Designing a minibinder against a bacterial GIY-YIG domain protein

The target is a bacterial protein containing a GIY-YIG domain, and this sequence may cover only part of the protein: MVESNWKLYMIRCGNGHLYTGVTTDIERRLKEHQAGGIKAAKFLRGKGPLALAYCENVGNRSEALKREIRVKKLSRQQKLLMIAEANA

The starting binder is a helical design of 90 residues: SNEARLAAIEAEIEVNLDEAQGYLDAAAEWIANGDDDSDIQAALRIAEGKLDDIARLLRRFRGIRGASRRRFRRLRRRRRRLRRRLRRLQ

The two are predicted to dock like this:
Amino acid sequence: MVESNWKLYMIRCGNGHLYTGVTTDIERRLKEHQAGGIKAAKFLRGKGPLALAYCENVGNRSEALKREIRVKKLSRQQKLLMIAEANA
Amino acid sequence: SNEARLAAIEAEIEVNLDEAQGYLDAAAEWIANGDDDSDIQAALRIAEGKLDDIARLLRRFRGIRGASRRRFRRLRRRRRRLRRRLRRLQ
């Protein structure tokens, strides 16, 4: 059975940087990053406070990873536009 | 303690192994479907980075007194399997 509840998300760091990831459970993943331990992304360690800035439903893991790759290539301004449009 | 350090390193290796496998699985699927080569190559590059991180973590694991040789060899074998897969997809 192909799991189809993968989401793409962005986290805003304390220094304003944006981190892009994918997960099936936003709340769990954000808590893991905020804890700063071995499960936290290296990019995010020591960059608190961390806040969820964006999320979207994607589908299965393959689709989510493709989306993640493409979003990570975007400029900061393009990511901020995504965030602004989601809140509109 | 050394036990806590070893457990933490092993857990970090496990996370990187799962992530590398995910990107390799995705890349293999995309190759089979004839998808955009740019996406395929990006996934392979990310998987390679994860495998390089694991290699560094394995060296740290082995360098700590009390490290299990059996656990080390099992983790290294899993990384090597994924590394071979990466080479075939490149």
């Amino acid at each position: 059975m192909v799991e189809s509840n993968w989401k793409l998300y962005m986290i805003r760091c304390g220094n304003g940087h944006l981190y892009t990831g994918v997960t099936t459970d936003i709340e769990r993943r954000l808590k893991e990053h905020q804890a700063g331990g071995i499960k936290a992304a290296k990019f995010l360690r020591g960059k608190g406070p961390l806040a969820l800035a964006y999320c979207e439903n994607v589908g299965n893991r393959s689709e989510a990873l493709k989306r993640e790759i493409r979003v990570k290539k975007l400029s900061r301004q393009q990511k901020l536009l995504m965030i602004a449009e989601a809140n509109a | 303690s050394n036990e806590a350090r070893l457990a933490a390193i092993e857990a970090e290796i496990e996370v990187n192994l799962d992530e590398a496998q995910g990107y390799l699985d995705a890349a293999a699927e995309w190759i089979a479907n004839g998808d955009d080569d740019s996406d395929i190559q990006a996934a392979l590059r990310i998987a390679e980075g994860k495998l390089d991180d694991i290699a560094r973590l394995l060296r740290r694991f082995r360098g700590i007194r009390g490290a299990s040789r059996r656990r080390f060899r099992r983790l290294r074998r899993r990384r090597r399997r994924l590394r071979r897969r990466l080479r075939r997809l490149q």

The site centres on the target's helical stretch from Arg61 to Lys73, together with loop residues Ile38 and Lys39 and nearby Lys42. All structures and binding effects here are inferred by computation, not observed. Mutations are always in the binder, and each variant is built from and compared with the incumbent, the best design so far.

1. Problem: Do aspartate in place of Glu19 and phenylalanine in place of Asp39 strengthen the binder's hold? Solution: No, predicted binding weakens. Asp39, in the second helix, forms a salt bridge with the target's Arg70. Phenylalanine packs against the target's Lys66, Ile69 and Arg70 but cannot pair charges, a plausible cost. Position 19 loses only glancing contacts, while hydrogen bonds from the binder's Glu29 and Ser38 also disappear.

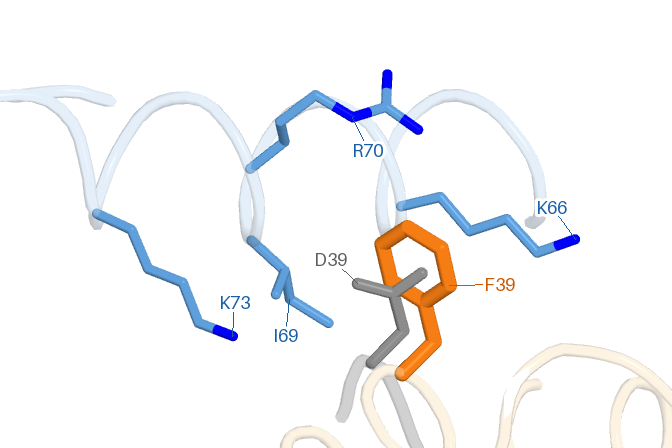
Phenylalanine in place of Asp39 near the target's Lys66, Ile69, Arg70 and Lys73, with the old side chain gray, the new orange and target residues blue. Only one of the repeated predictions is pictured each time, with dashes for its possible hydrogen bonds; the discussion ignores those that don't recur across predictions.

2. Problem: Characterise the binding outcome of aspartate in place of Trp30 with valine in place of Ala42. Solution: Severely impaired binding is predicted. In the incumbent, Trp30 in the first helix covers the target's Leu65, Lys66 and Ile69 and hydrogen-bonds to its Ser62, while the binder's Ala42 also meets Ile69. The variant cannot be placed reliably, so its contacts are unknown. Trading a large ring for a small acid probably suits this hydrophobic patch poorly, though valine may contribute.

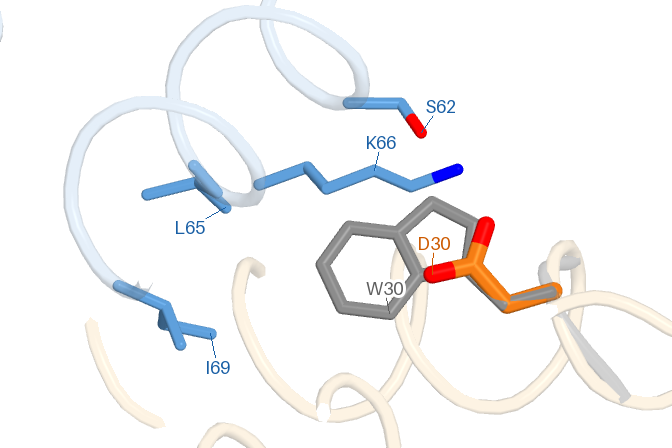
Aspartate in place of Trp30, laid onto the earlier pose, with the target's Ser62, Leu65, Lys66 and Ile69.

3. Problem: If the incumbent acquires valine in place of Gly22 and leucine in place of Ala42, which way would binding move? Solution: Sharply downward, by prediction. Valine presses against the target's Arg61 and Leu65, which glycine only grazes, and leucine reaches past its Ile69 to Lys73. The binder's Ser38 loses its hydrogen bond to that lysine. Added bulk at either position may hold the surfaces apart.

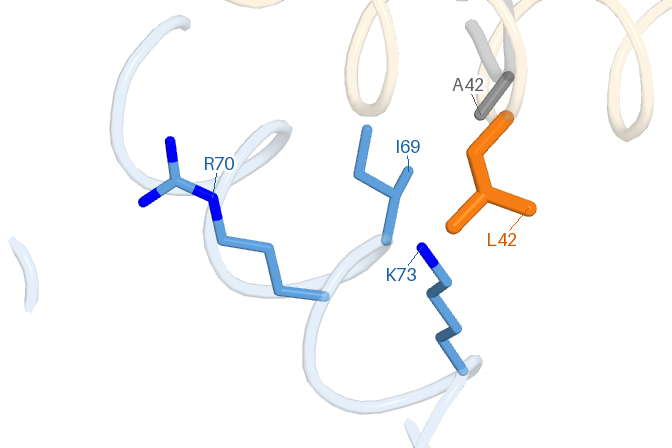
Leucine in place of Ala42, with the target's Ile69, Arg70 and Lys73.

4. Problem: Do leucine in place of Ala11 and lysine in place of Asp53 tighten binding? Solution: No, predicted binding stays roughly where it is. Leucine, like alanine, rests on the target's Ile38. Lysine gives up the salt bridge from the second helix to the target's Lys42. Either that bridge matters little or leucine offsets its loss.

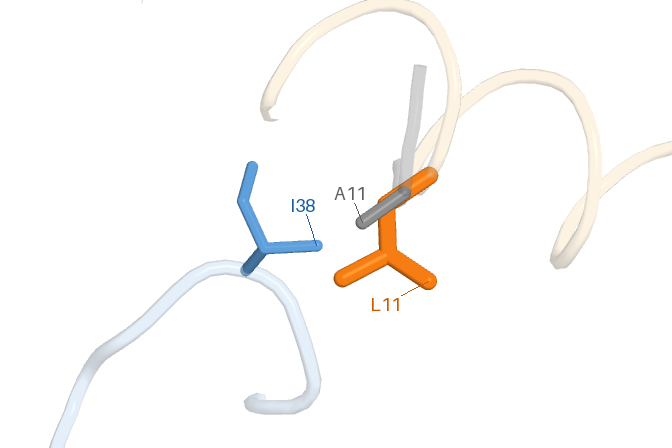
Leucine in place of Ala11, beside the target's Ile38.

5. Problem: What is the binding outcome of histidine in place of Tyr23 with asparagine in place of Asp36? Solution: Impaired binding, as modelled. Histidine keeps tyrosine's packing on the target's Leu65 but loses the hydrogen bond to its Glu68, probably because it is shorter. Loop position 36 only brushes the target's Arg70 either way, although removing a negative charge there could also matter.

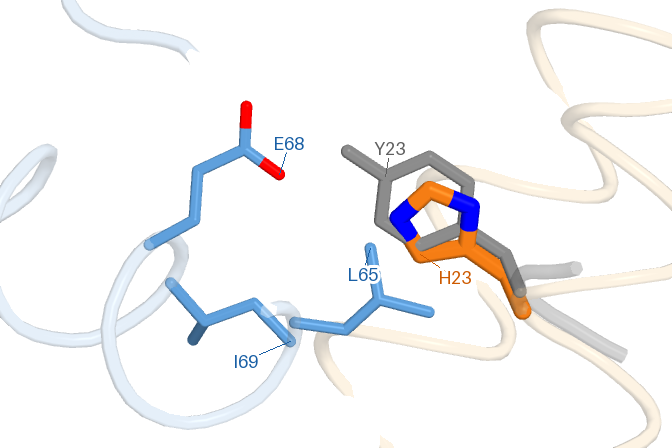
Histidine in place of Tyr23, with the target's Leu65, Glu68 and Ile69.

6. Problem: Given isoleucine in place of Val15 and histidine in place of Arg78, where would binding go? Solution: Upward, by prediction, and this variant becomes the incumbent. Valine has no lasting contact, whereas isoleucine, one carbon larger, reaches from the first helix to the target's Ile38 and Lys39. Position 78, in the third helix, stays off the interface. The new packing is the likelier cause, though the mutations are not separated.

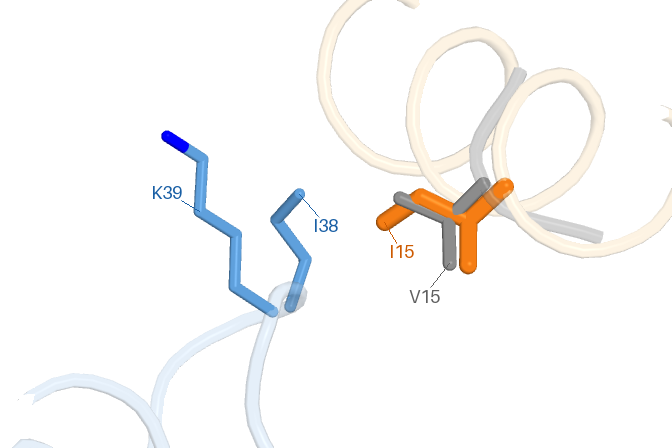
Isoleucine in place of Val15, with the target's Ile38 and Lys39.

7. Problem: Do alanine in place of Glu12 and leucine in place of Gly22 strengthen the hold? Solution: No, predicted binding becomes much weaker. Alanine touches the target's Ile38 but removes an acid near its Lys42 and Arg45. Leucine pushes against the target's Trp6 and Arg61, while the binder loses the Asp18 salt bridge to Arg61 and the Glu29 hydrogen bond to the target's Ser62. Crowding at position 22 may displace the helix.

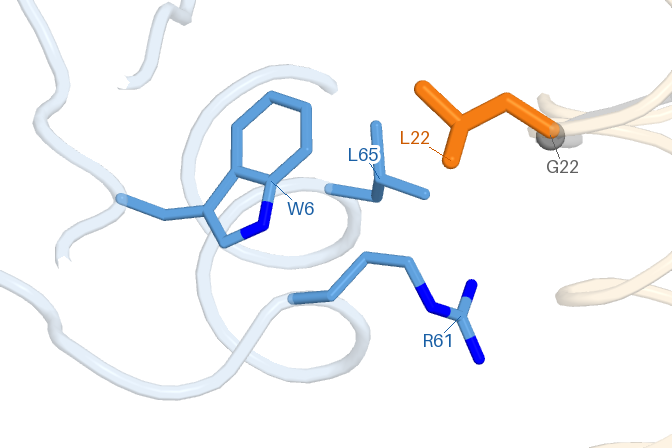
Leucine in place of Gly22, with the target's Trp6, Arg61 and Leu65.

8. Problem: Characterise binding with phenylalanine in place of Trp30 and glutamate in place of Asp53. Solution: Essentially unchanged, as computed. Phenylalanine leaves the target's Ser62 and Leu65, keeps its Lys66 and Ile69, and adds Arg70. Glutamate preserves the salt bridge to the target's Lys42. The binder's Glu29 takes over from Asp35 in pairing with Lys66, so rearranged contacts may balance the losses.

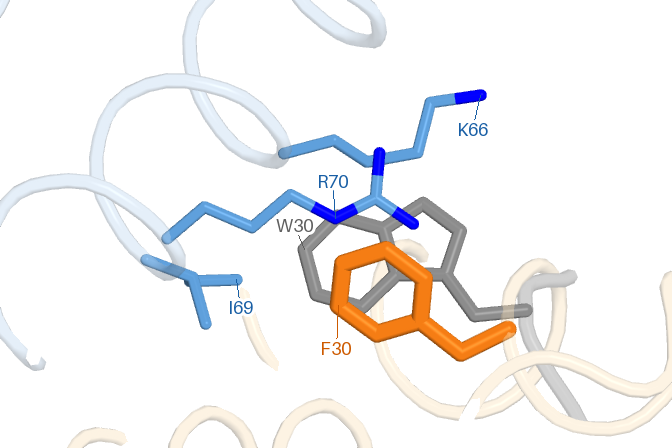
Phenylalanine in place of Trp30, the old binder laid onto the new pose, with the target's Lys66, Ile69 and Arg70.

9. Problem: Suppose the incumbent takes threonine in place of Ala8 and glutamate in place of Gly22: which way would binding move? Solution: Downward, in the model. Position 8 still only skims the target's Ile38. Glutamate forms a salt bridge with the target's Arg61, but the binder's Asp18 loses its own. One charge pair seems merely to replace another, at the price of bulk where glycine had none.

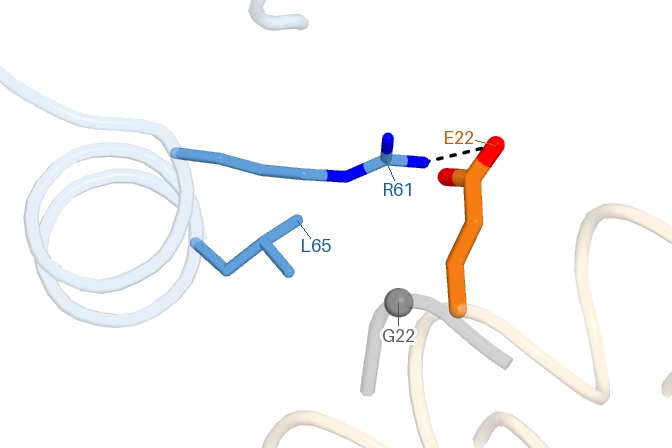
Glutamate in place of Gly22, with the target's Arg61 and Leu65.

10. Problem: Do leucine in place of Ala11 and tyrosine in place of Trp30 improve the grip? Solution: No, predicted binding falls steeply. Leucine firms up contact with the target's Ile38. Tyrosine leaves its Ser62 and Leu65, packs on Lys66 and Ile69, and hydrogen-bonds to the Lys66 backbone. Leucine is tolerated in variant 4, so suspicion falls on tyrosine, yet the contacts do not explain why it would fare so differently from phenylalanine.

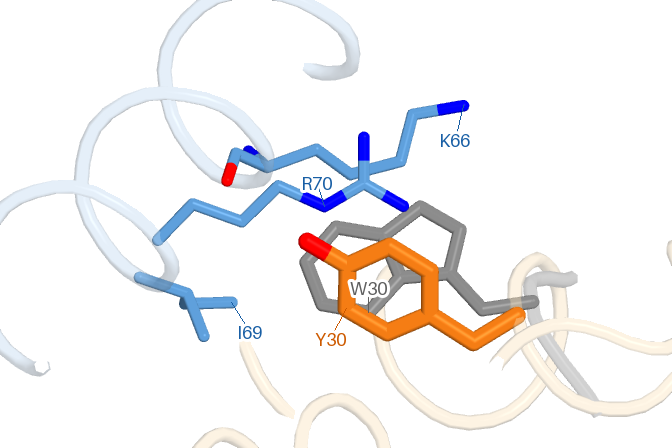
Tyrosine in place of Trp30, the old binder laid onto the new pose, with the target's Lys66, Ile69 and Arg70.

11. Problem: What is the binding outcome of serine in place of Ala8 with leucine in place of Ala11? Solution: Improved binding is predicted, making this the new incumbent. Serine, like alanine, scarcely meets the target's Ile38, but leucine turns a glancing touch into packing, and the binder's Glu12 joins it there. Better burial of this hydrophobic loop residue is a reasonable explanation, though serine's share is unknown.

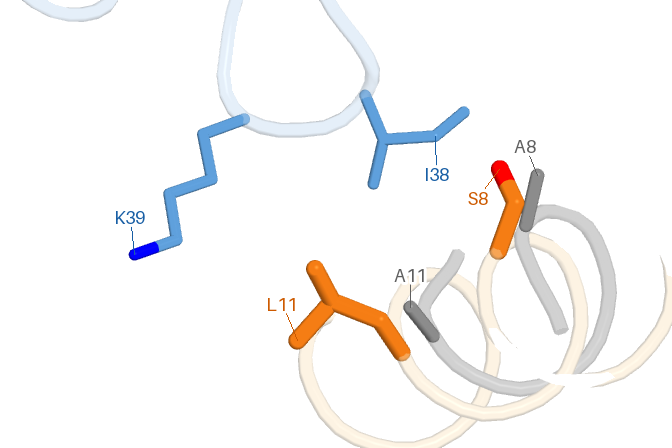
Leucine in place of Ala11 and serine in place of Ala8, with the target's Ile38 and Lys39.

12. Problem: With glutamate in place of Asp36 and glycine in place of Ala43, where would binding go? Solution: Probably nowhere; the prediction stays flat. Positions 36 and 43 remain at the fringes of the target's Arg70 and Ile69, respectively. The binder's Ser38 loses its hydrogen bond to the target's Lys73, which suggests that bond is dispensable.

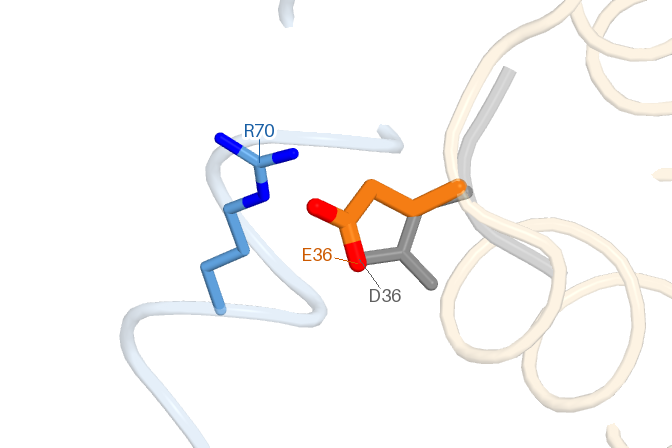
Glutamate in place of Asp36, beside the target's Arg70.

13. Problem: Do valine in place of Gly22 and threonine in place of Asp39 strengthen binding? Solution: No, it is predicted to weaken. Valine again presses on the target's Arg61 and Leu65, and the binder's Asp18 loses a backbone hydrogen bond with that arginine. Short, neutral threonine forfeits the salt bridge to the target's Arg70 and most of the packing on its Lys66. Either change could be responsible.

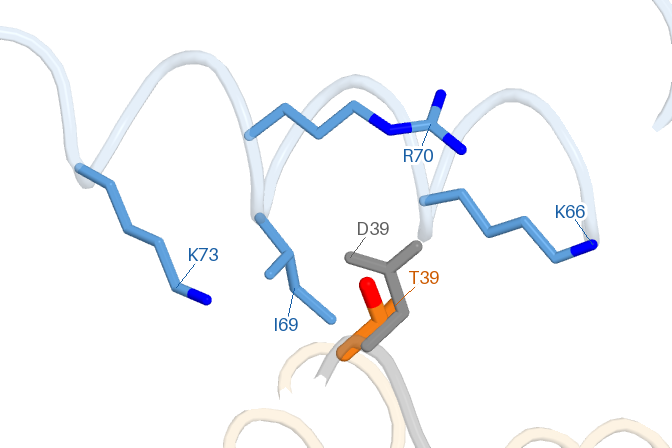
Threonine in place of Asp39, with the target's Lys66, Ile69, Arg70 and Lys73.

14. Problem: Characterise binding with glutamine in place of Glu12 and phenylalanine in place of Leu86. Solution: About the same, by prediction. Glutamine keeps the packing on the target's Ile38 but drops the salt bridge to its Lys42. Position 86, in the third helix, makes no sustained contact in either form. Pairing with Lys42 appears to add little.

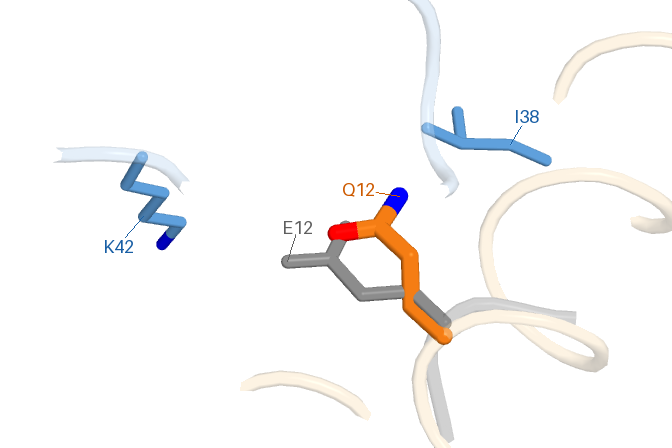
Glutamine in place of Glu12, with the target's Ile38 and Lys42.

15. Problem: If the incumbent gains arginine in place of Ile15 and tyrosine in place of Asp18, which way would binding move? Solution: Downward, as modelled. Arginine abandons the packing on the target's Lys39 and pairs with its Glu32, but lies near the like-charged Arg29. Tyrosine keeps the backbone hydrogen bond with the target's Arg61 while trading the salt bridge for packing. Both plausibly worsen the electrostatic fit.

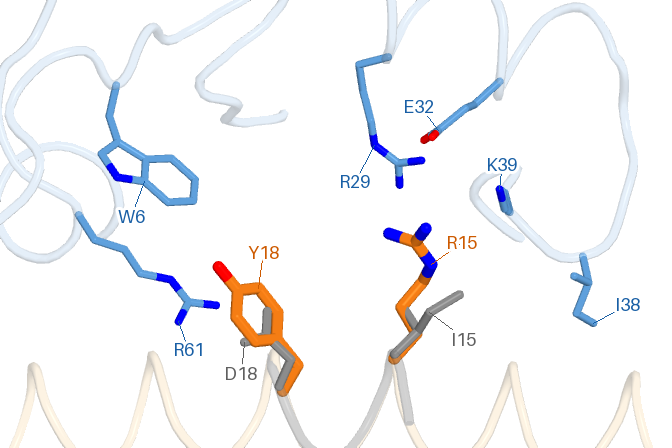
Arginine in place of Ile15 and tyrosine in place of Asp18, with the target's Arg29, Glu32, Lys39 and Arg61 among the residues drawn.

16. Problem: Do histidine in place of Glu19 and isoleucine in place of Ala26 tighten the hold? Solution: No, computed binding gets weaker. Histidine loses a faint contact with the target's Arg61. Alanine sits against the target's Ser62, whereas isoleucine meets its Leu65, Lys66 and Ile69. Those look like suitable partners, but the binder's Glu29 loses Ser62 and Ile15 loses the target's Lys39, suggesting that the bulk shifts the first helix.

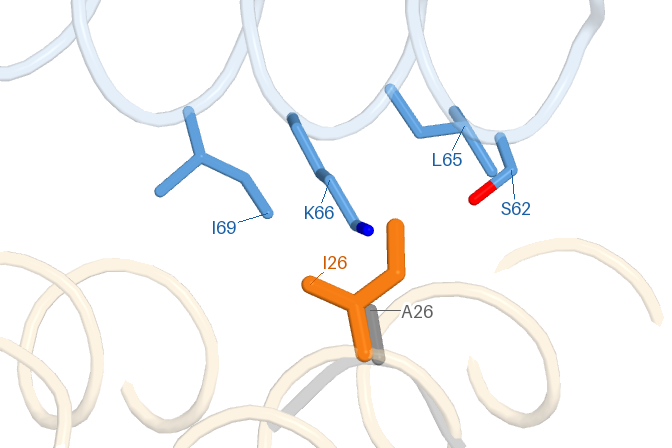
Isoleucine in place of Ala26, the old binder laid onto the new pose, with the target's Ser62, Leu65, Lys66 and Ile69.

17. Problem: What is the binding outcome of proline in place of Ile15 with glutamate in place of Asp18? Solution: Impaired binding is expected. Proline loses the packing on the target's Lys39, and glutamate keeps the salt bridge to its Arg61 but not the backbone hydrogen bond. The binder's Glu12 and Ala26 also lose contacts. Proline lacks the amide hydrogen a helix needs, so distortion may explain these wider losses.

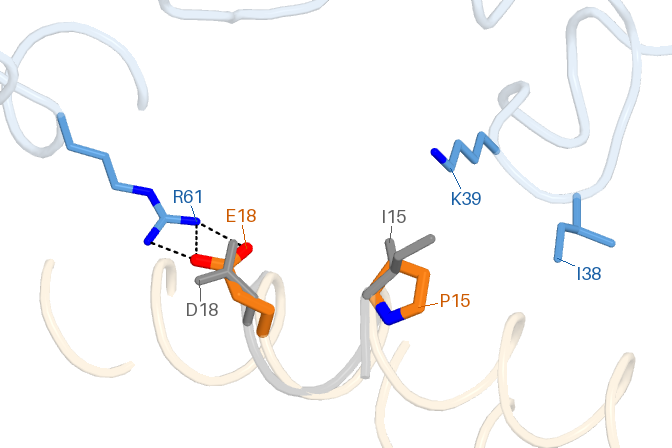
Glutamate in place of Asp18 and proline in place of Ile15, with the target's Ile38, Lys39 and Arg61.

18. Problem: Given glutamate in place of Asp37 and glutamate in place of Asp39, where would binding go? Solution: Most likely nowhere; predicted binding holds level. Position 37 stays clear of the target. Glu39 retains the packing on the target's Lys66 and the salt bridge to its Arg70. Alongside the phenylalanine and threonine variants, this suggests that charge matters more here than exact length.

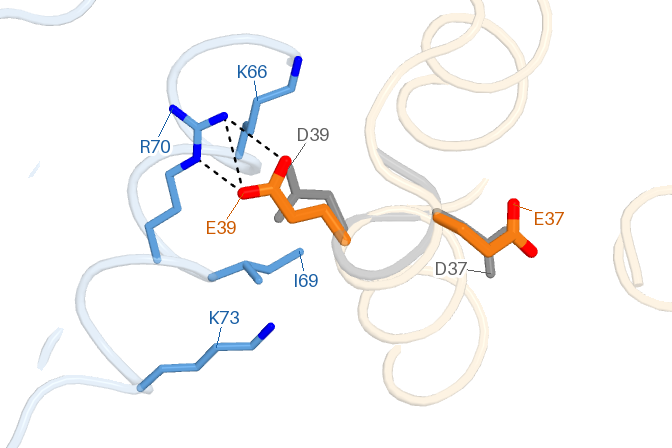
Glutamate in place of both Asp39 and Asp37, with the target's Lys66, Ile69, Arg70 and Lys73.

The best design overall is variant 11, which carries Ser8, Leu11, Ile15 and His78. It has a confidently modelled interface and is predicted to bind better than the start: SNEARLASIELEIEINLDEAQGYLDAAAEWIANGDDDSDIQAALRIAEGKLDDIARLLRRFRGIRGASRRRFRRLRRHRRRLRRRLRRLQ

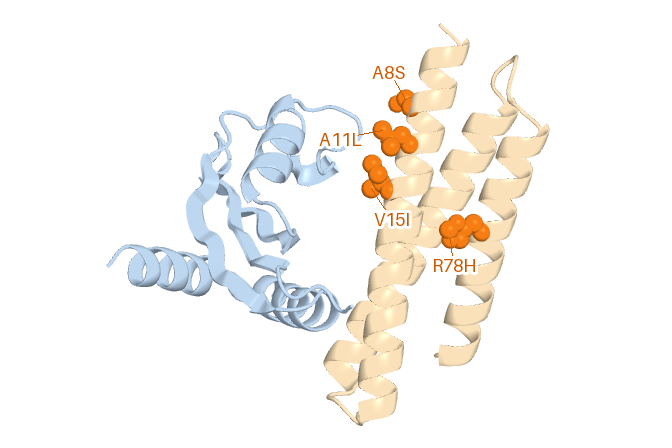
The whole final complex, with the target pale blue, the binder pale orange and side chains that differ from the start as orange spheres.

What does this target want? Since the mutations come in pairs, each preference is an inference. The predictions favor hydrophobic cover for the target's Leu65 and Ile69, supplied by the binder's Tyr23, Trp30, Ala42 and Ile46, with Tyr23 also hydrogen-bonding to the target's Glu68. Phenylalanine appears acceptable at position 30. Aliphatic Leu11 and Ile15 suit the target loop at Ile38 and Lys39.

Around this packing, the predictions favor acids at binder positions 18 and 39, facing the target's Arg61 and Arg70, supported by Glu29 at its Ser62 and Asp35 at its Lys66. Salt bridges to the target's Lys42 seem optional. They disfavor enlarging the binder's Gly22, Ala26 or Ala42, placing aspartate or tyrosine at position 30, and placing arginine or proline at position 15.